Biochemist: The target is ribosome-binding factor A from a Vulcanimicrobiota bacterium, possibly just one domain of it.

Target sequence: MKAQRLARIDHEIQRILSILITQELKDPRLGFTTVTRAEVTDDLRFCKVHVSVIGDRHAARQTLDALENAKGFLRGELGHRIDLRYTPELLFEEDRSVERAIELARTMREDAMRRAPAPPVEESQDARTNEDG

Starting binder: SAREALAELVLAHLHIQAEVLGGLSHEETLFNGLRNAGREQARRALRALIEYVREHSDDPDEQEFARAARERLEELEREQ

Structural biologist: Every structure and outcome here comes from computed predictions of the interface, not from measurements of affinity.

Biochemist: The first step is N36K/A42V. The binder's loop residue Asn36 rests against target Asp27 and Leu30, while Ala42, in helix 3, has no lasting contact. Is the pair predicted to improve binding?

Structural biologist: No, predicted binding gets worse, so the starting design remains the parent. Lys36 lies along target Thr22, Leu25 and Leu30 and hydrogen-bonds to the Leu25 backbone, but leaves Asp27. Val42 makes no contact. The target's loop may suit a compact side chain better, though either edit could be responsible.

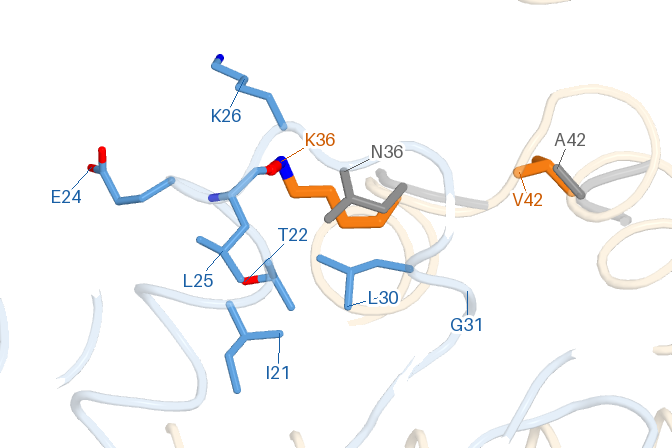
N36K/A42V near target Thr22, Leu25 and Leu30, with old side chains in gray, new ones in orange and target residues in blue. Only one of the repeated predictions is pictured each time, with dashes for its possible hydrogen bonds; the text goes by what most predictions agree on, which may be fewer bonds.

Biochemist: V10L/N36A changes binder Asn36 again, along with Val10, which meets target Phe32 and Ile54 from helix 1. Does this variant outperform the parent in the predictions?

Structural biologist: No, it underperforms. Leu10 keeps both partners, but Ala36 only grazes target Pro28, Leu30 and Gly31, and binder Glu4 loses its salt bridge to target Arg106. Alanine probably offers the loop too little, although the bulkier leucine may contribute.

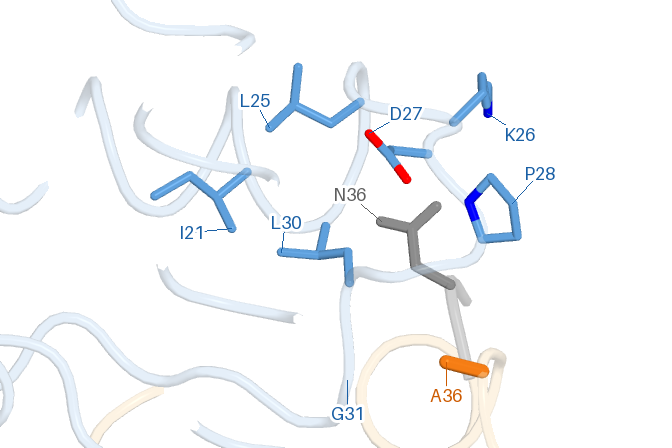
N36A beside target Asp27, Pro28, Leu30 and Gly31.

Biochemist: In A5S, the original binder alanine just brushes target Ile102 and Arg106. Is the edit expected to disrupt association?

Structural biologist: No, predicted association is about the same, and the parent stays. Ser5 hydrogen-bonds to Arg106, but binder Glu4 and Glu8 both lose their salt bridges to that arginine. The gain and the losses may cancel.

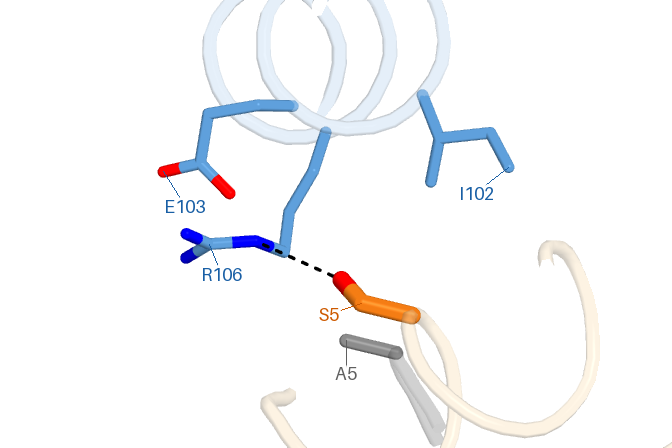
A5S beside target Ile102, Glu103 and Arg106.

Biochemist: Next is E8N/V20L. Binder Glu8 touches target Ile102 and forms salt bridges with Arg106 and Arg109, while binder Val20 sits against target Gln14 and Arg15. Does modelled binding improve?

Structural biologist: No, it worsens. Neutral Asn8 keeps Ile102 but forms neither salt bridge, and binder Glu4 also lets go of Arg106. Leu20 retains its partners and adds target His11. Leaving both arginines without an acidic partner is a plausible cost, but the leucine's share is unknown.

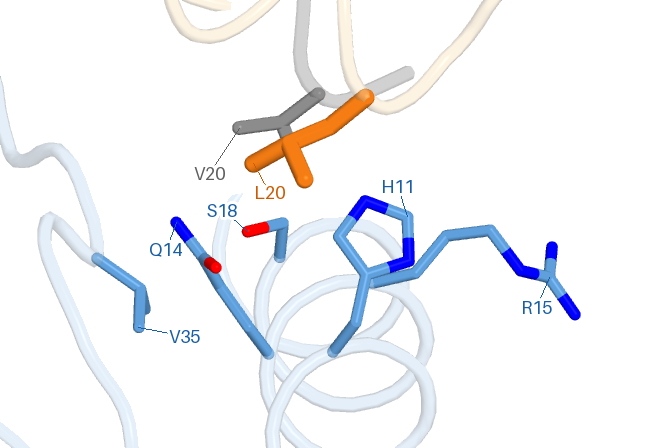
V20L beside target His11, Gln14 and Arg15.

Biochemist: What about L6F/H13V? Binder Leu6 only skims target Ile54. Binder His13 nestles among target Phe32, Thr34, Ser52, Val53 and Ile54, with hydrogen bonds to Thr34 and Ser52. Is the variant predicted to outperform the parent?

Structural biologist: No, it falls far short, and the model cannot place it reliably on the target, so there are no new contacts to read. Valine lacks histidine's reach and its hydrogen-bonding nitrogens, which makes it a suspect, but the added phenylalanine could also interfere.

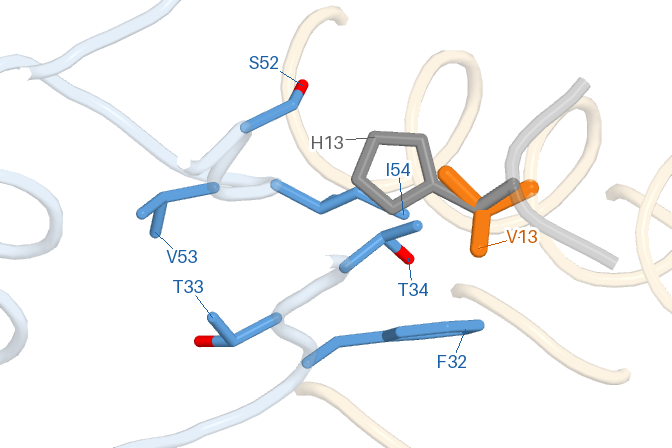
H13V, with the variant laid onto the parent's pose, near target Phe32, Thr34, Ser52 and Ile54.

Biochemist: E8W/L9P replaces binder Glu8, the partner of both target arginines, and Leu9, which contacts target Ile54, Val98, Glu99 and Ile102. Does that disrupt the predicted association?

Structural biologist: Yes, severely, and no dependable binding arrangement emerges. Proline cannot donate a backbone hydrogen bond, so it probably distorts helix 1. Tryptophan also trades a charge for considerable bulk, and the two effects cannot be separated.

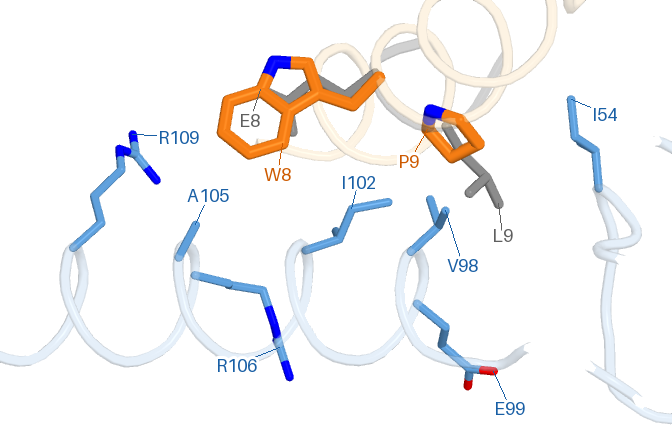
E8W/L9P near target Ile54, Val98, Ile102, Arg106 and Arg109.

Biochemist: Now E4Q/I16K. Binder Glu4 has its salt bridge to target Arg106, and binder Ile16 leans on Thr34 in a target strand. Should we expect better binding?

Structural biologist: No, the prediction is worse. Gln4 makes only glancing contact with target Arg109, and binder Glu8 loses Arg106 too. Lys16 still reaches Thr34. The lost charge pairing may matter, or this spot on the strand may prefer a nonpolar neighbour.

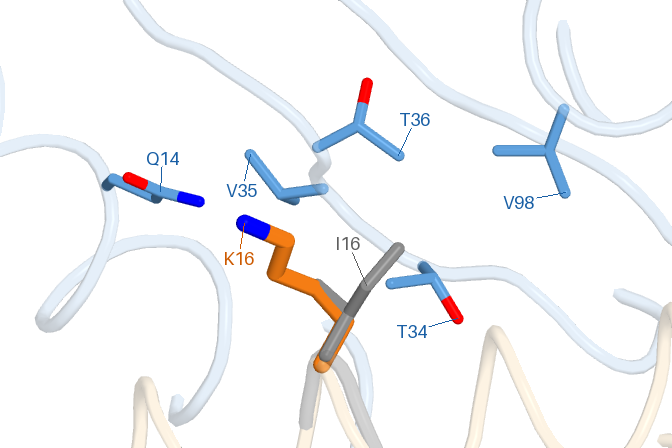
I16K beside target Thr34, Val35 and Thr36.

Biochemist: V20G/L21D alters two binder residues facing one target helix: Val20 against Gln14 and Arg15, and Leu21 against Ser18 and Ile19. Does the variant beat the parent in modelled binding?

Structural biologist: No, it does far worse. Gly20 hardly reaches Arg15, Asp21 hardly reaches Ile19, and the binder's salt bridges to target Arg106 vanish. A few new contacts elsewhere do not compensate. Stripping away two nonpolar side chains likely uncovers this patch, and glycine may also loosen the binder's helix.

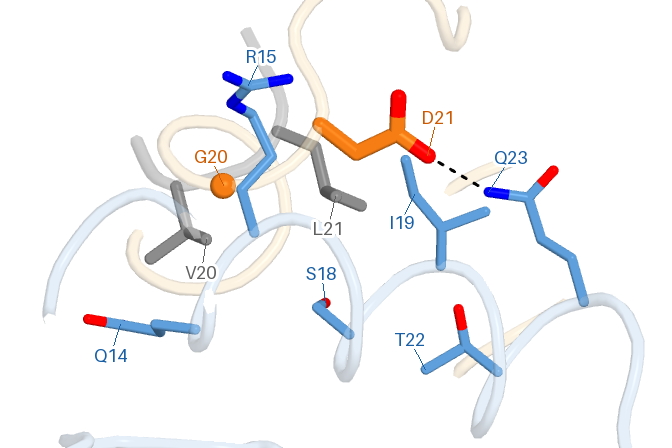
V20G/L21D opposite target Gln14, Arg15, Ser18 and Ile19.

Biochemist: In S1P/I16Q, binder Ser1 starts with a backbone hydrogen bond to target Arg106, and Ile16 with its contact to target Thr34. Is association predicted to be disrupted?

Structural biologist: Yes, badly, with no trustworthy placement of the binder. Both polar replacements for Ile16 come in poorer variants, which hints at a nonpolar preference. Each has a companion edit, though, and the parent's contacts do not explain so large a drop.

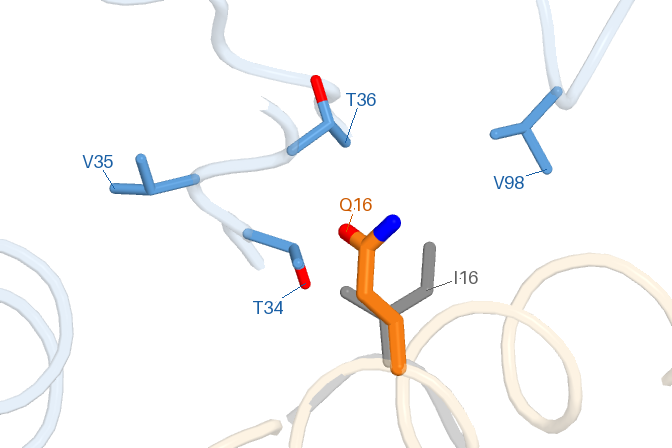
I16Q, with the variant laid onto the parent's pose, near target Thr34, Val35 and Thr36.

Biochemist: Then A5E/L9Q. Binder Ala5 lightly touches target Ile102 and Arg106, and Leu9 lies against target Ile54, Val98, Glu99 and Ile102. Do the edits improve predicted binding?

Structural biologist: Yes, and this variant becomes the parent. Glu5 contacts Ile102 and takes over the Arg106 salt bridge from binder Glu4 and Glu8. Gln9 keeps Ile54 and Ile102 while giving up the other two. Position 5 may be a better place from which to pair with Arg106, and glutamine may suit a partly polar edge, but neither edit is tested alone.

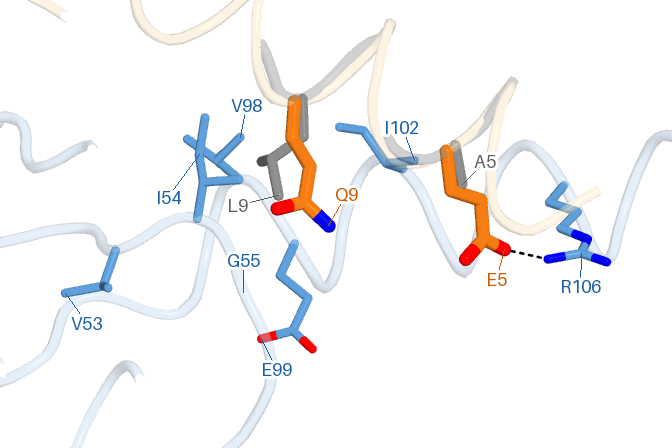
A5E/L9Q beside target Ile54, Val98, Ile102 and Arg106.

Biochemist: On that parent comes Q17L/N36M. Binder Gln17 hydrogen-bonds to target Thr34 and the Thr33 backbone. Binder Asn36, still against Asp27 and Leu30, now hydrogen-bonds to the target backbone at Ile21, Leu25 and Asp27. Does the variant outperform its parent computationally?

Structural biologist: No, it underperforms by a wide margin. Leu17 only brushes target Ser18, and Met36 shifts to target Ile21, Thr22, Phe32 and Thr33. Binder His13 and Leu14 both lose Phe32. The two amides probably anchor the binder through hydrogen bonds that nonpolar side chains cannot supply.

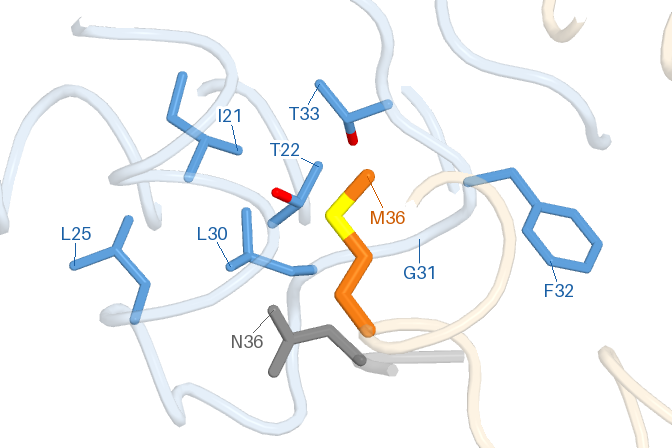
N36M among target Ile21, Thr22, Phe32 and Thr33.

Biochemist: A2E changes a binder alanine at the start of helix 1 that has no persistent target contact. Does it disrupt association in the model?

Structural biologist: No, association is essentially unaffected, and the edit is not kept. Glu2 finds no target partner either, so its charge presumably has little to act on.

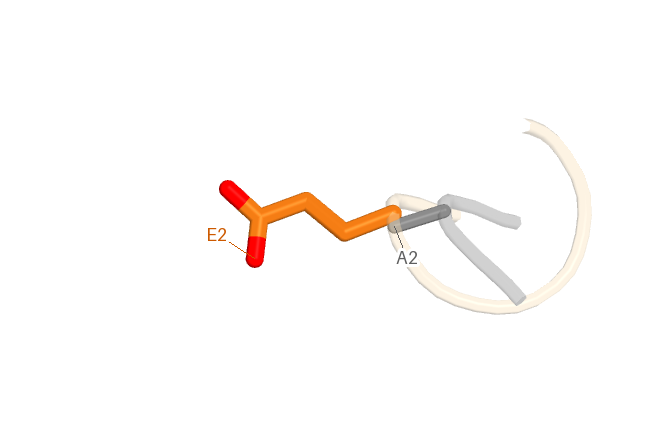
A2E, with no target residue close enough to be drawn.

Biochemist: H13Y changes only binder His13, with its hydrogen bonds to target Thr34 and Ser52 and its contacts with Phe32, Val53 and Ile54. Is binding predicted to improve?

Structural biologist: No, it becomes far worse. Tyr13 touches target Phe32, Thr33, Thr34 and Ile54 but makes neither hydrogen bond, and binder Val10 and Leu14 lose Phe32. This single edit shows that the position matters in the model. The site seems to need a ring of histidine's size and polarity.

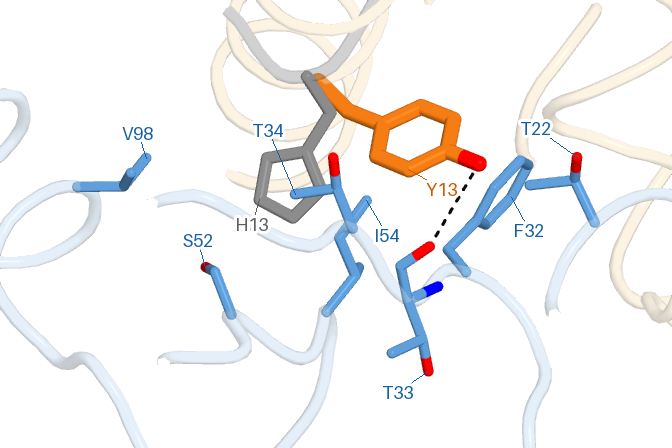
H13Y among target Phe32, Thr33, Thr34, Ser52 and Ile54.

Biochemist: In H15R, the binder histidine sits in helix 1 without any consistent target contact. Is the variant expected to outperform the parent?

Structural biologist: Yes, it does, and it becomes the new parent. Arg15 of the binder stays clear of the target too. Elsewhere, binder Asn32 gains contact with target Thr22, and binder Asn36 forms a backbone-to-backbone hydrogen bond with target Gly31. Arginine may steady the helix, but no direct contact explains the gain.

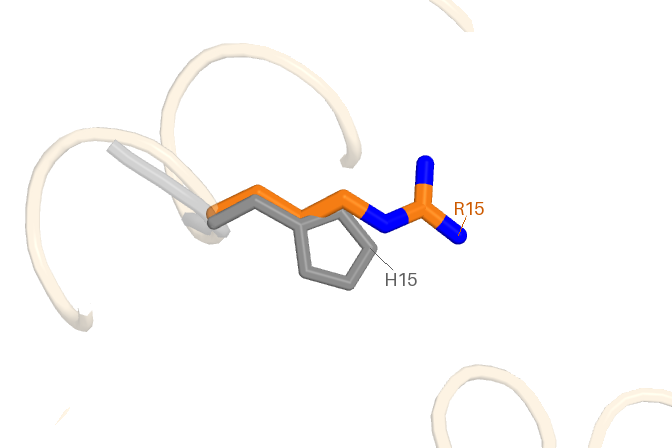
H15R, with no target residue near enough to be drawn.

Biochemist: Next, L21I/F31R. Binder Leu21 rests on target Ser18 and Ile19, while Phe31, in helix 2, does not engage the target. Is the modelled association disrupted?

Structural biologist: No, it is promoted, and both edits carry forward. Ile21 keeps the same two partners, and Arg31 has none. Isoleucine might fit the patch more snugly, or arginine might suit the binder's own surface, but the contacts do not reveal which edit helps.

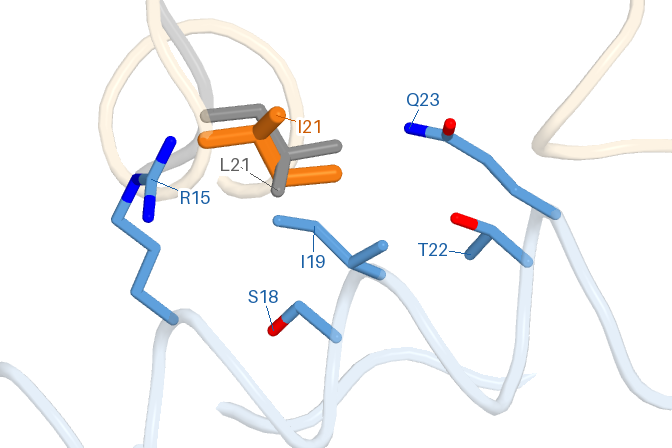
L21I beside target Ser18 and Ile19.

Biochemist: H13S/I21D changes that new isoleucine and binder His13, which in this parent touches target Phe32, Thr34, Ser52 and Ile54 and hydrogen-bonds to Ser52. Does predicted binding improve?

Structural biologist: No, it is much worse. Ser13 keeps Phe32 and hydrogen-bonds to Thr34, but loses Ser52 and Ile54. Asp21 leaves target Ser18 and Ile19 for a hydrogen bond to Gln23. The new bonds apparently cannot replace the lost packing, consistent with the earlier variants at both positions.

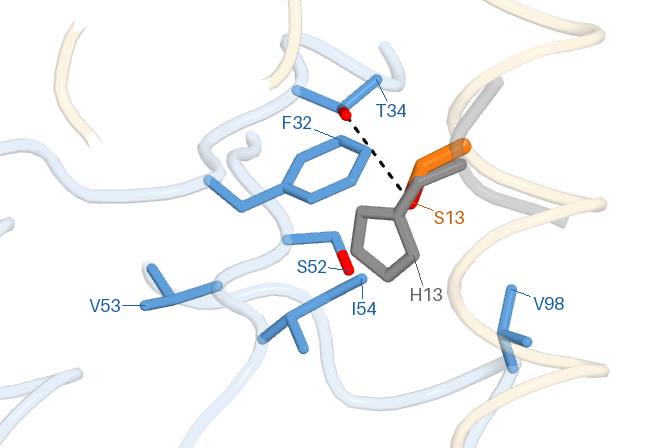
H13S near target Phe32, Thr34, Ser52 and Ile54.

Biochemist: In E8I/L34F, binder Glu8 starts against target Ile102 with a salt bridge to Arg109, and binder Leu34 against target Phe32. Does the variant outperform the parent in the predictions?

Structural biologist: No, they perform alike, so the parent stays. Ile8 keeps Ile102 without the salt bridge, and Phe34 keeps Phe32. That bridge may be dispensable while binder Glu5 holds Arg106, unless the phenylalanine offsets its loss.

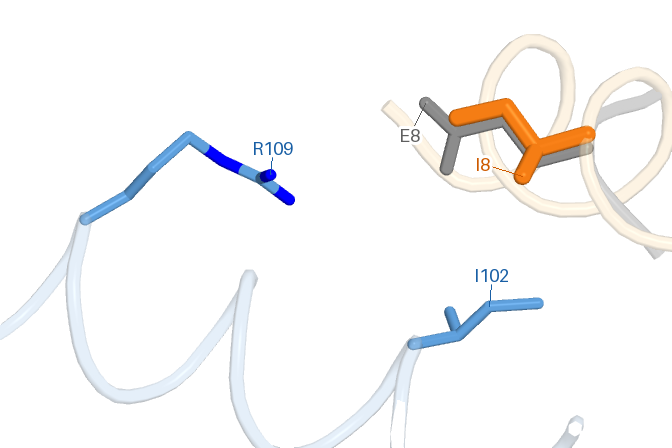
E8I beside target Ile102 and Arg109.

Biochemist: Now E5R/L14R. Binder Glu5 pairs with target Arg106 but lies near the like-charged Glu103, and binder Leu14 rests on target Phe32. Is association expected to be disrupted?

Structural biologist: Yes, greatly. Arg5 forms a salt bridge with Glu103 but brings its positive charge close to Arg106. Binder Arg14 loses contact with the target, and binder His13 also slips off Phe32. Weaker packing around Phe32 and repulsion from Arg106 could each contribute.

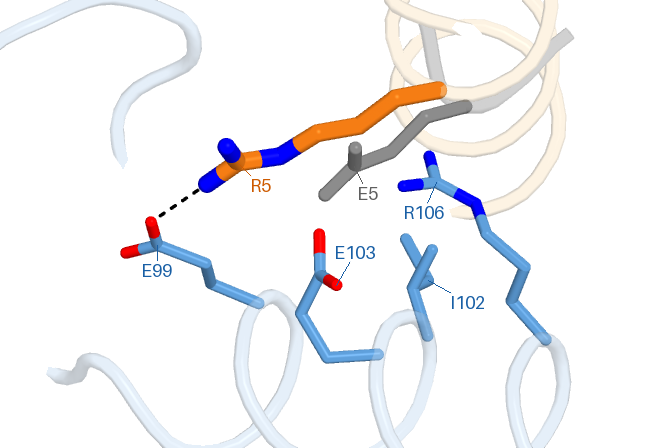
E5R beside target Glu103 and Arg106.

Biochemist: Which design comes out best overall?

Structural biologist: The one carrying A5E/L9Q/H15R/L21I/F31R. It is predicted to bind far better than the starting design, with a confidently modelled interface.

Its sequence: SAREELAEQVLAHLRIQAEVIGGLSHEETLRNGLRNAGREQARRALRALIEYVREHSDDPDEQEFARAARERLEELEREQ

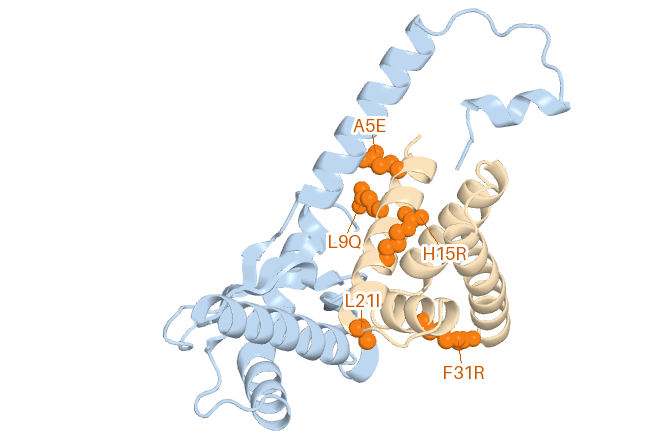
The whole final complex, with the target in pale blue, the binder in pale orange and the side chains that differ from the start as orange spheres.

Biochemist: So what does this target want from a binder?

Structural biologist: The predictions favor histidine at binder position 13, hydrogen-bonded to target Ser52, with nonpolar side chains at binder positions 10, 14 and 34 around target Phe32. They favor the binder amides Gln17, for target Thr33 and Thr34, and Asn36, for the target backbone between Ile21 and Asp27. Aliphatic residues appear to suit binder position 16, over target Thr34, and positions 20 and 21, against the target helix from Gln14 to Ile19. Glutamate at binder position 5 pairs with target Arg106, alongside glutamine at 9, while position 8 seems more forgiving. Binder Arg15 and Arg31 belong to improved designs without touching the target.

The predictions argue against replacing binder His13, putting proline inside helix 1, making positions 17 and 36 nonpolar, or placing glycine at 20, aspartate at 21 or arginine at 5 and 14. Apart from His13, those warnings rest on paired edits, so they apply most firmly to the combinations tried.